Engineer: This site on a LysR-family transcriptional regulator from Catenulispora acidiphila mixes greasy side chains with charged and polar ones, across helices, strands and loops. How does a nanobody cover the first kind while satisfying the second?

The target sequence is: MEPLDLRLVWALLAVAEEQSITRAAARLYVSQQTLSAQIQRLERVLGVELLSRSPRGVTLTAAGRELVAYGSGLSTELDELVVRLRAVAAAEEGTMLPA

The starting nanobody is: QVQLVESGGGLVQPGGSLRLSCAASGFTVGTYTMGWFRQDPGKEREFVAALSAFTGRTAYADSVKGRFTISRDNAKNTLYLQMNNPKPEDTAVYYCARSDLIGITRRPEDYDYWGQGTQVTVSS

The two are predicted to dock like this:
Amino acid sequence: MEPLDLRLVWALLAVAEEQSITRAAARLYVSQQTLSAQIQRLERVLGVELLSRSPRGVTLTAAGRELVAYGSGLSTELDELVVRLRAVAAAEEGTMLPA
Amino acid sequence: QVQLVESGGGLVQPGGSLRLSCAASGFTVGTYTMGWFRQDPGKEREFVAALSAFTGRTAYADSVKGRFTISRDNAKNTLYLQMNNPKPEDTAVYYCARSDLIGITRRPEDYDYWGQGTQVTVSS
């Protein structure tokens, strides 16, 4: 099974945060076509539809909303992990060089 | 099943305050764009305020800016409209609504689910 690529999840989060495929693509420095293809790839990996466009704007399926909600929490947890890893590394340096 | 139940309407004095609540069931409020609309008898529903899915960006009708505040409490799965300094022209039935669009929309036709409404009357 192909592992879930978190960059595809981040692409979907960007669309949700910007409320626009156009603005999300600009934020990610990719074309709208590239961003749409990334989301379609995510949908194929997961076997579910997540997002659609209409003349009214961008909509999310129920699965898409679940993924955005989960992915937002995961992004926060990963940010916290990075902070923790940096603190652990700094503590090792401080132990070797006591004040 | 998706349900929206408004409450908190009633009689309020000009310059007072009132908070409307919209209890949602069958979905998570924070993951949908939500709106408040109001309607006088015989007229079309008028946009009051909206709160976007996820990010919680807000938009207000010009007539209520600075006086009304839309918010949500995800733990209670409830949308609010805080009405400060209400005026007689704010008298209407207020409706809570949900849209599948992730962005702000002011158009009633973009909202798929509606509550039964709650009456707000601002006395003279």

Analyst: The structures and binding effects are all computed, not measured, and may be mistaken. Numbering runs sequentially along each chain, with no antibody scheme.

At the start, the binder's CDR1 lies against target Arg65, CDR2 meets target Gln19 and the helical surface, and CDR3 reaches the strand around target Val58. Each mutant is built on the running best and compared with it.

Engineer: Does changing phenylalanine 54 to asparagine give better predicted affinity than the running best has?

Analyst: No, poorer predicted affinity. In CDR2, Phe54 rests against target Ala16, Leu60, Arg65 and Val68, and the mutant has no reliable pose. A small polar amide is probably a poor cover for this largely nonpolar patch.

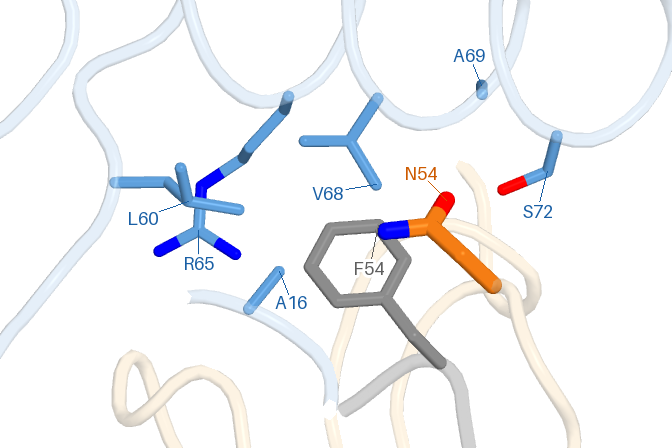
Phenylalanine 54 to asparagine near target Ala16, Leu60, Arg65 and Val68, with the old side chain gray, the new one orange and target residues blue. The close-ups each come from a single predicted structure, whose polar contacts are dashed; the discussion ignores those that don't recur across predictions.

Engineer: Is the mutant combining phenylalanine 54 to tyrosine, leucine 101 to phenylalanine and arginine 107 to threonine better, worse or the same?

Analyst: Worse in predicted binding, with its placement uncertain. It adds a hydroxyl to the ring at 54, enlarges the CDR3 leucine lying against target Arg56 and Gly57, and shortens an arginine that only grazes target Arg56. No single substitution can be blamed.

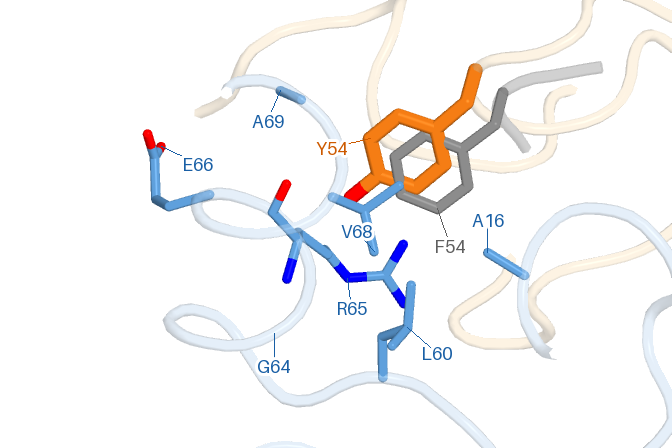
Phenylalanine 54 to tyrosine, with target Ala16, Leu60, Arg65 and Val68.

Engineer: Does arginine 107 to histidine tend to improve or spoil binding?

Analyst: It is predicted to do neither. The faint contact with target Arg56 disappears and His107 finds no lasting partner, so that contact probably contributes little.

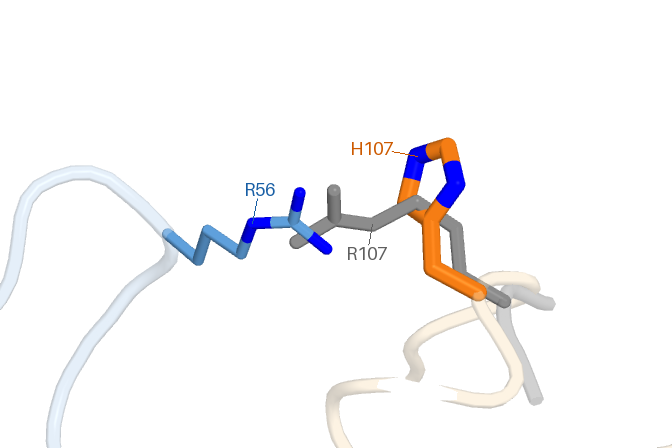
Arginine 107 to histidine, with target Arg56.

Engineer: Say we put isoleucine 102 to lysine into the binder. Gain, loss or no real change?

Analyst: A predicted loss. In CDR3, Ile102 nestles among target Val15, Gln19, Val58 and Leu60, while its backbone hydrogen-bonds to Gln19 and to the backbone of Val58. The lysine mutant cannot be placed with confidence, plausibly because it brings a charge into greasy surroundings.

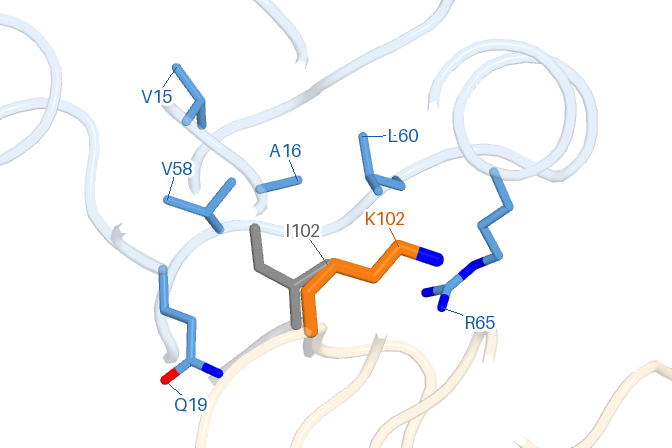
Isoleucine 102 to lysine, laid onto the earlier design's pose, with target Val15, Gln19, Val58 and Leu60.

Engineer: Do alanine 53 to leucine, aspartate 100 to glutamate and isoleucine 102 to leucine together raise affinity?

Analyst: No, the expected affinity is poorer. Before the change, Ala53 brushes target Gln19 and Arg65, the Asp100 backbone hydrogen-bonds to target Arg65, and Ile102 fills its niche. Afterwards no dependable arrangement emerges. Charge and greasiness are preserved, so shape may be the trouble, though at which position is unclear.

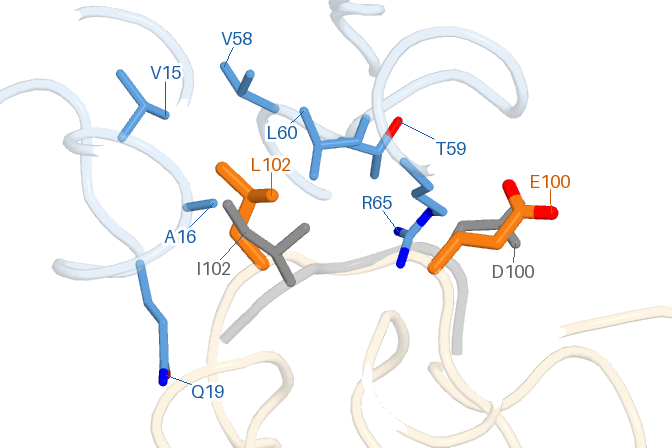
Isoleucine 102 to leucine and aspartate 100 to glutamate, with target Val15, Gln19, Val58, Leu60 and Arg65.

Engineer: Is the arginine 57 to histidine mutant better, worse or the same?

Analyst: About the same, as modelled. The binder's Arg57, in CDR2, only skims target Glu17 and Gln19, and histidine keeps no regular contact. There seems little to lose.

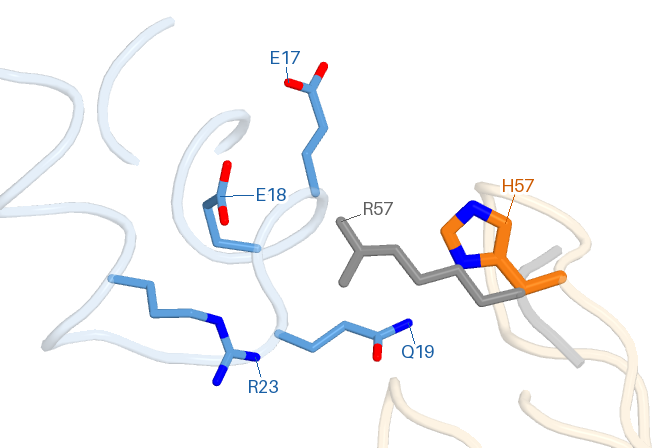
Arginine 57 to histidine, with target Glu17, Gln19 and Arg23.

Engineer: Would leucine 101 to tyrosine improve binding or spoil it?

Analyst: It is predicted to spoil it. Leu101 sits against target Arg56 and Gly57, and with tyrosine the pose becomes uncertain. A long, rigid ring may not fit so close to the target backbone, which would also be consistent with the earlier mutant containing Phe101.

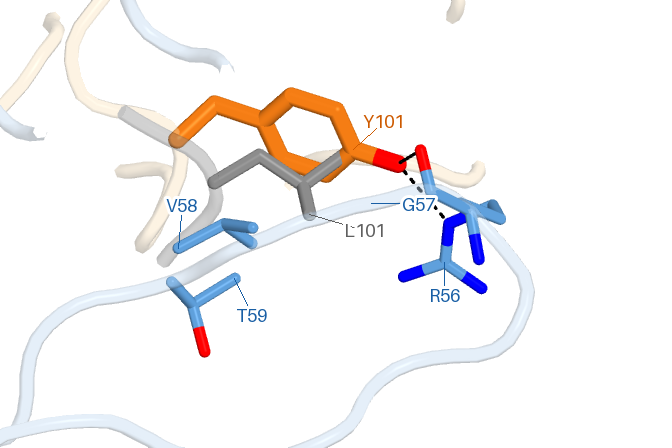
Leucine 101 to tyrosine, with target Arg56, Gly57, Val58 and Thr59.

Engineer: Suppose we change tyrosine 32 to serine. Gain, loss or no real change?

Analyst: A computed loss. Tyr32, in CDR1, leans on target Arg65, and the serine mutant has no trustworthy pose. An aromatic ring offers arginine a broad surface that serine is probably too small to replace.

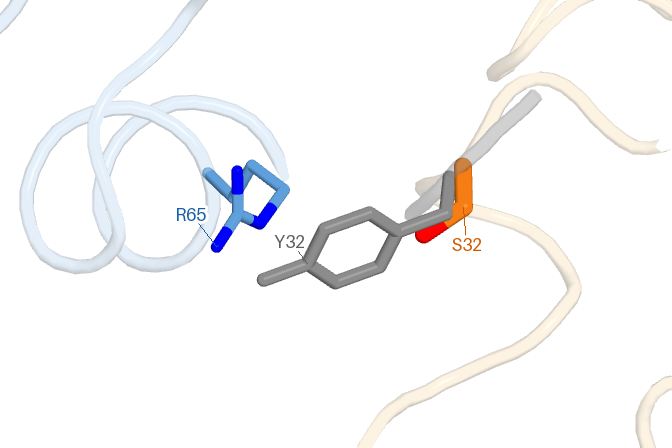
Tyrosine 32 to serine, with target Arg65.

Engineer: Does phenylalanine 54 to leucine give better affinity?

Analyst: No, poorer predicted affinity, and no settled placement. Leucine is still hydrophobic, so greasiness alone seems insufficient. The patch around target Ala16, Leu60, Arg65 and Val68 appears to suit the size and flatness of a phenyl ring.

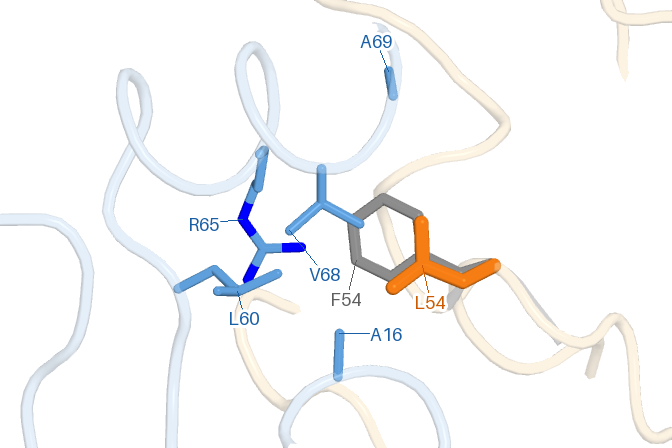
Phenylalanine 54 to leucine, with target Ala16, Leu60, Arg65, Val68 and Ala69.

Engineer: How do threonine 55 to valine, threonine 58 to alanine and arginine 107 to threonine compare, taken together?

Analyst: Predicted binding is about the same. Val55 grazes target Glu17 and Gln19 as threonine does, binder position 58 has no steady partner either way, and Thr107 gives up the faint contact with target Arg56. All three seem peripheral.

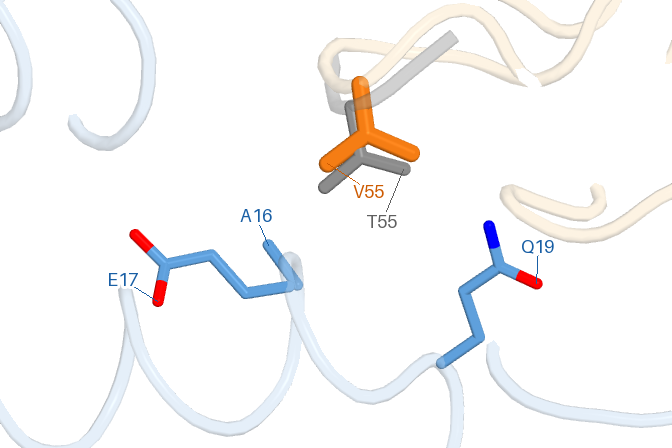
Threonine 55 to valine, with target Ala16, Glu17 and Gln19.

Engineer: Does arginine 107 to leucine tend to help or harm?

Analyst: Neither, by prediction. Leucine also loses the light touch on target Arg56, and this position looks tolerant of quite different side chains. The starting design remains the running best.

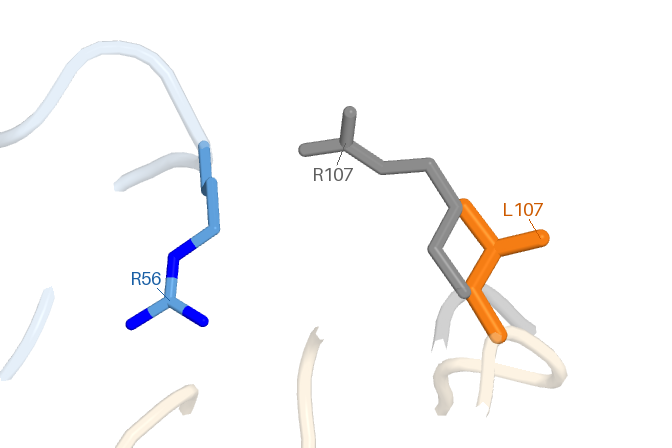
Arginine 107 to leucine, with target Arg56.

Engineer: Say we introduce isoleucine 104 to valine. Gain, loss or no real change?

Analyst: A predicted gain, and Val104 is carried forward in the new running best. This CDR3 residue only brushes target Gln19, with or without the extra methyl group, so the contacts don't explain the improvement.

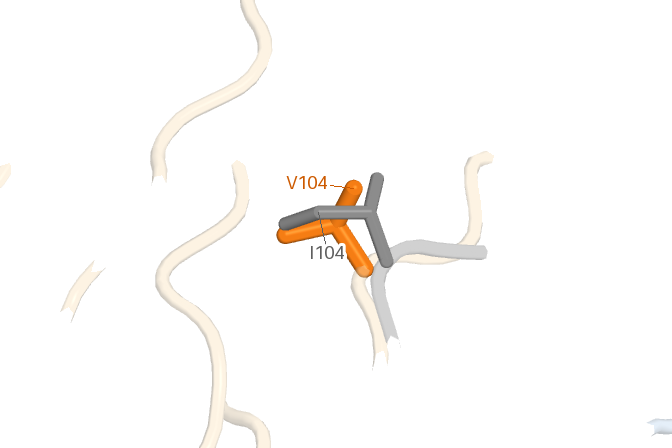
Isoleucine 104 to valine, with no target residue close enough to be drawn.

Engineer: Does threonine 33 to valine give better affinity than the running best has?

Analyst: Yes, far better predicted affinity, and Val33 is kept. Neither side chain at this CDR1 position makes steady contact with the target, but the interface shifts elsewhere. Binder Asp100 gains a backbone-to-backbone hydrogen bond with target Leu60, and binder Ile102 now meets target Ser20 and Thr59. Binder Ser52 and Thr55 lose hydrogen bonds to target Gln19, while binder Arg57 is no longer close to the like charge of target Arg23.

Replacing a hydroxyl with a methyl may alter how the binder's loops sit against each other, seating CDR3 better along the target strand. That mechanism is an inference.

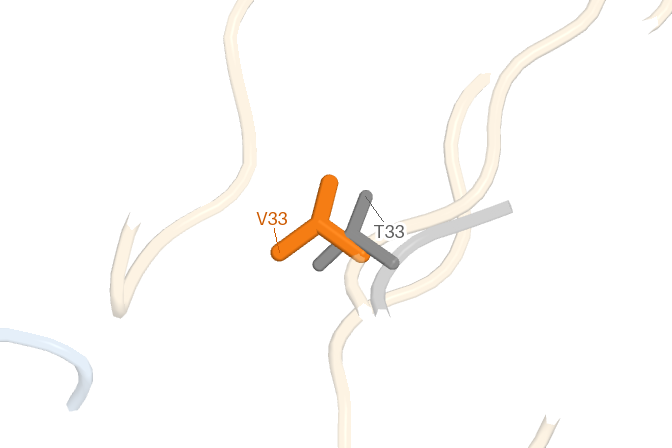
Threonine 33 to valine, with no target residue near enough to be drawn.

Engineer: Is the isoleucine 102 to threonine mutant better, worse or the same?

Analyst: Far worse in the predictions. Ile102 now touches target Gln19, Ser20, Val58, Thr59 and Leu60 and pairs its backbone with Val58, whereas the mutant has no convincing pose. Threonine keeps the branching but is smaller and polar, which suggests that nonpolar bulk matters here.

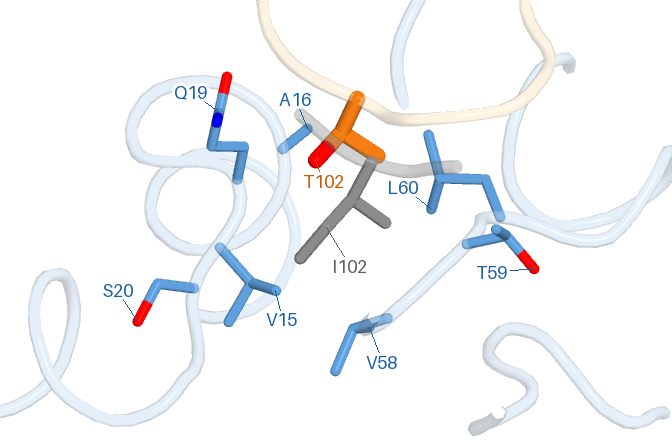
Isoleucine 102 to threonine, with target Gln19, Ser20, Val58, Thr59 and Leu60.

Engineer: Does valine 104 to histidine tend to improve or spoil binding?

Analyst: It is expected to spoil it. In the running best, the Val104 backbone hydrogen-bonds to target Gln19, and His104 keeps that bond. The contacts leave the loss unexplained, though the loop may prefer a branched aliphatic residue.

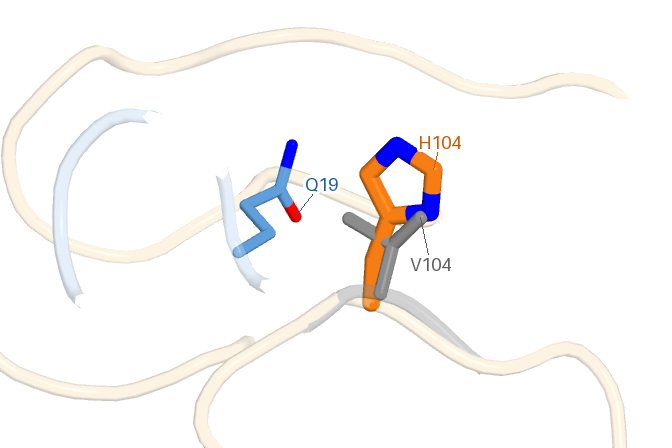
Valine 104 to histidine, with target Gln19.

Engineer: Suppose we combine tyrosine 32 to phenylalanine, arginine 57 to threonine and valine 104 to isoleucine. Gain, loss or no real change?

Analyst: A predicted gain, and all three enter the running best. Phe32 still lies against target Arg65, so the hydroxyl seems dispensable. Binder Arg57 hydrogen-bonds to the backbone of target Glu17, whereas Thr57 bonds to target Gln19. Ile104 restores the starting residue and keeps the backbone bond to target Gln19. Elsewhere, binder Ile102 loses contact with target Leu60. The credit cannot be divided among the substitutions.

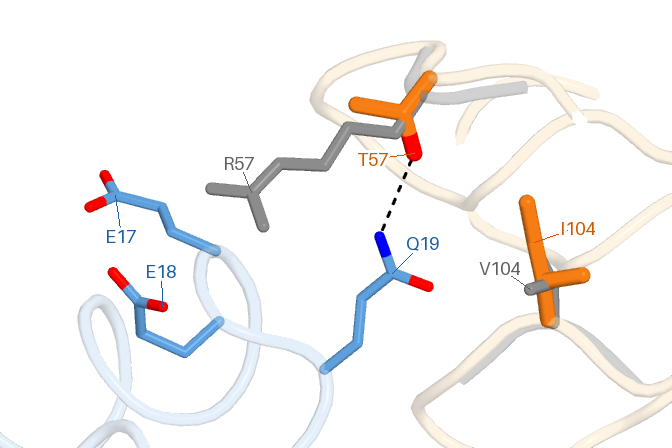
Arginine 57 to threonine and valine 104 to isoleucine, with target Glu17, Glu18 and Gln19.

Engineer: On this background, does isoleucine 102 to lysine give better affinity?

Analyst: No, far poorer predicted affinity. Ile102 fits against target Gln19, Ser20, Val58 and Thr59, with its backbone bonded to Val58, and lysine again leaves the pose unresolved. A long, charged side chain appears unsuitable on either background.

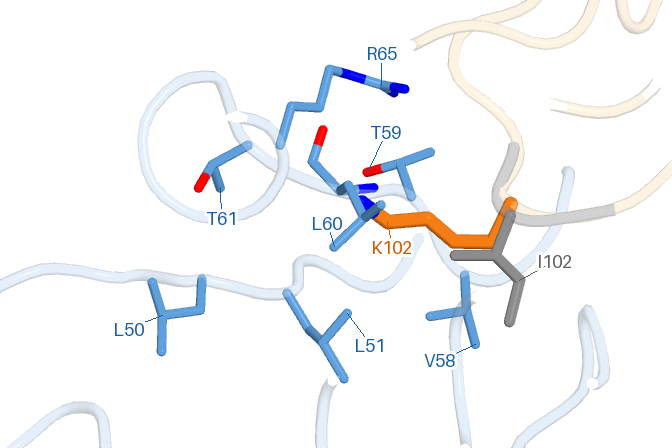
Isoleucine 102 to lysine, laid onto the earlier design's pose, with target Val58, Thr59, Leu60 and Arg65.

Engineer: Is the mutant with serine 99 to glutamate, aspartate 100 to glutamine and isoleucine 102 to glutamine better, worse or the same?

Analyst: Far worse, as computed, with no reliable placement. Ser99 only skims target Arg56, but Asp100 forms a salt bridge with it, touches target Thr59, and hydrogen-bonds through its backbone to target Leu60 and Arg65. Glutamine removes that charge at 100 and makes 102 polar. Either could hurt, and the effect of Glu99 is not isolated.

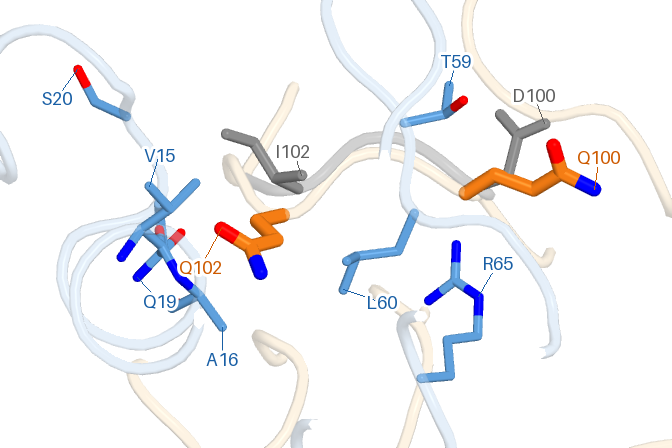
Isoleucine 102 to glutamine and aspartate 100 to glutamine, laid onto the earlier design's pose, with target Gln19, Thr59, Leu60 and Arg65.

Engineer: Do phenylalanine 54 to tyrosine, serine 99 to aspartate and arginine 107 to leucine together improve or spoil binding?

Analyst: They are predicted to spoil it badly, and the pose becomes uncertain. Phe54 covers target Ala16, Leu60, Arg65, Val68 and Ala69, while Ser99 and Arg107 just graze target Arg56. Leu107 alone made little difference on the starting design, so suspicion falls on the hydroxyl at 54 or the charge at 99. Both mutants containing Tyr54 fare worse, but neither isolates it.

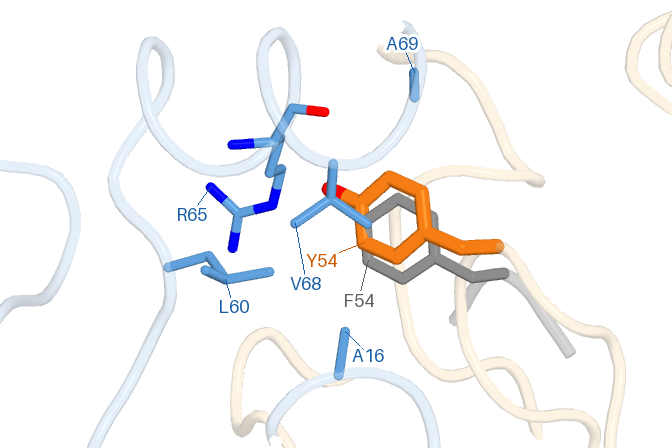
Phenylalanine 54 to tyrosine, with target Ala16, Leu60, Arg65, Val68 and Ala69.

Engineer: Which design is best overall?

Analyst: The one carrying tyrosine 32 to phenylalanine, threonine 33 to valine and arginine 57 to threonine, with position 104 back at isoleucine. Its predicted binding is far better than the starting design's, although confidence in the modelled interface is only moderate.

Its sequence is: QVQLVESGGGLVQPGGSLRLSCAASGFTVGTFVMGWFRQDPGKEREFVAALSAFTGTTAYADSVKGRFTISRDNAKNTLYLQMNNPKPEDTAVYYCARSDLIGITRRPEDYDYWGQGTQVTVSS

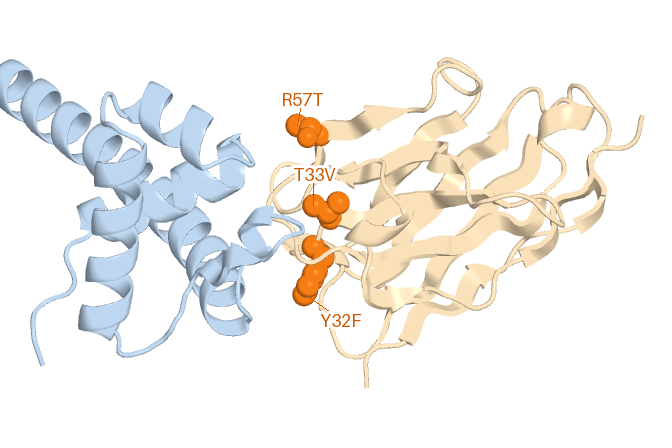
The whole final complex, with the target pale blue, the binder pale orange and the side chains that differ from the start as orange spheres.

Engineer: What does this target want from a binder?

Analyst: The predictions favor two hydrophobic anchors: Phe54 on the patch around target Ala16, Leu60 and Val68, and Ile102 between target Gln19 and the Val58 strand. Beside that isoleucine, the best design has Leu101 against target Arg56 and Gly57, and Asp100 pairing with the charge of target Arg56 and the backbone of target Leu60.

They also favor an aromatic ring at binder position 32 against target Arg65, and valine at 33, which seems to act indirectly. Target Gln19 takes hydrogen bonds from binder Thr57 and the backbone of 104, where isoleucine or valine serves. Binder position 107 looks free to vary.

The predictions argue against asparagine or leucine at 54, polar or charged residues at 102, tyrosine at 101, serine at 32 and histidine at 104. Tyrosine at 54 and replacements for Asp100 also look risky, though they appear only in combinations.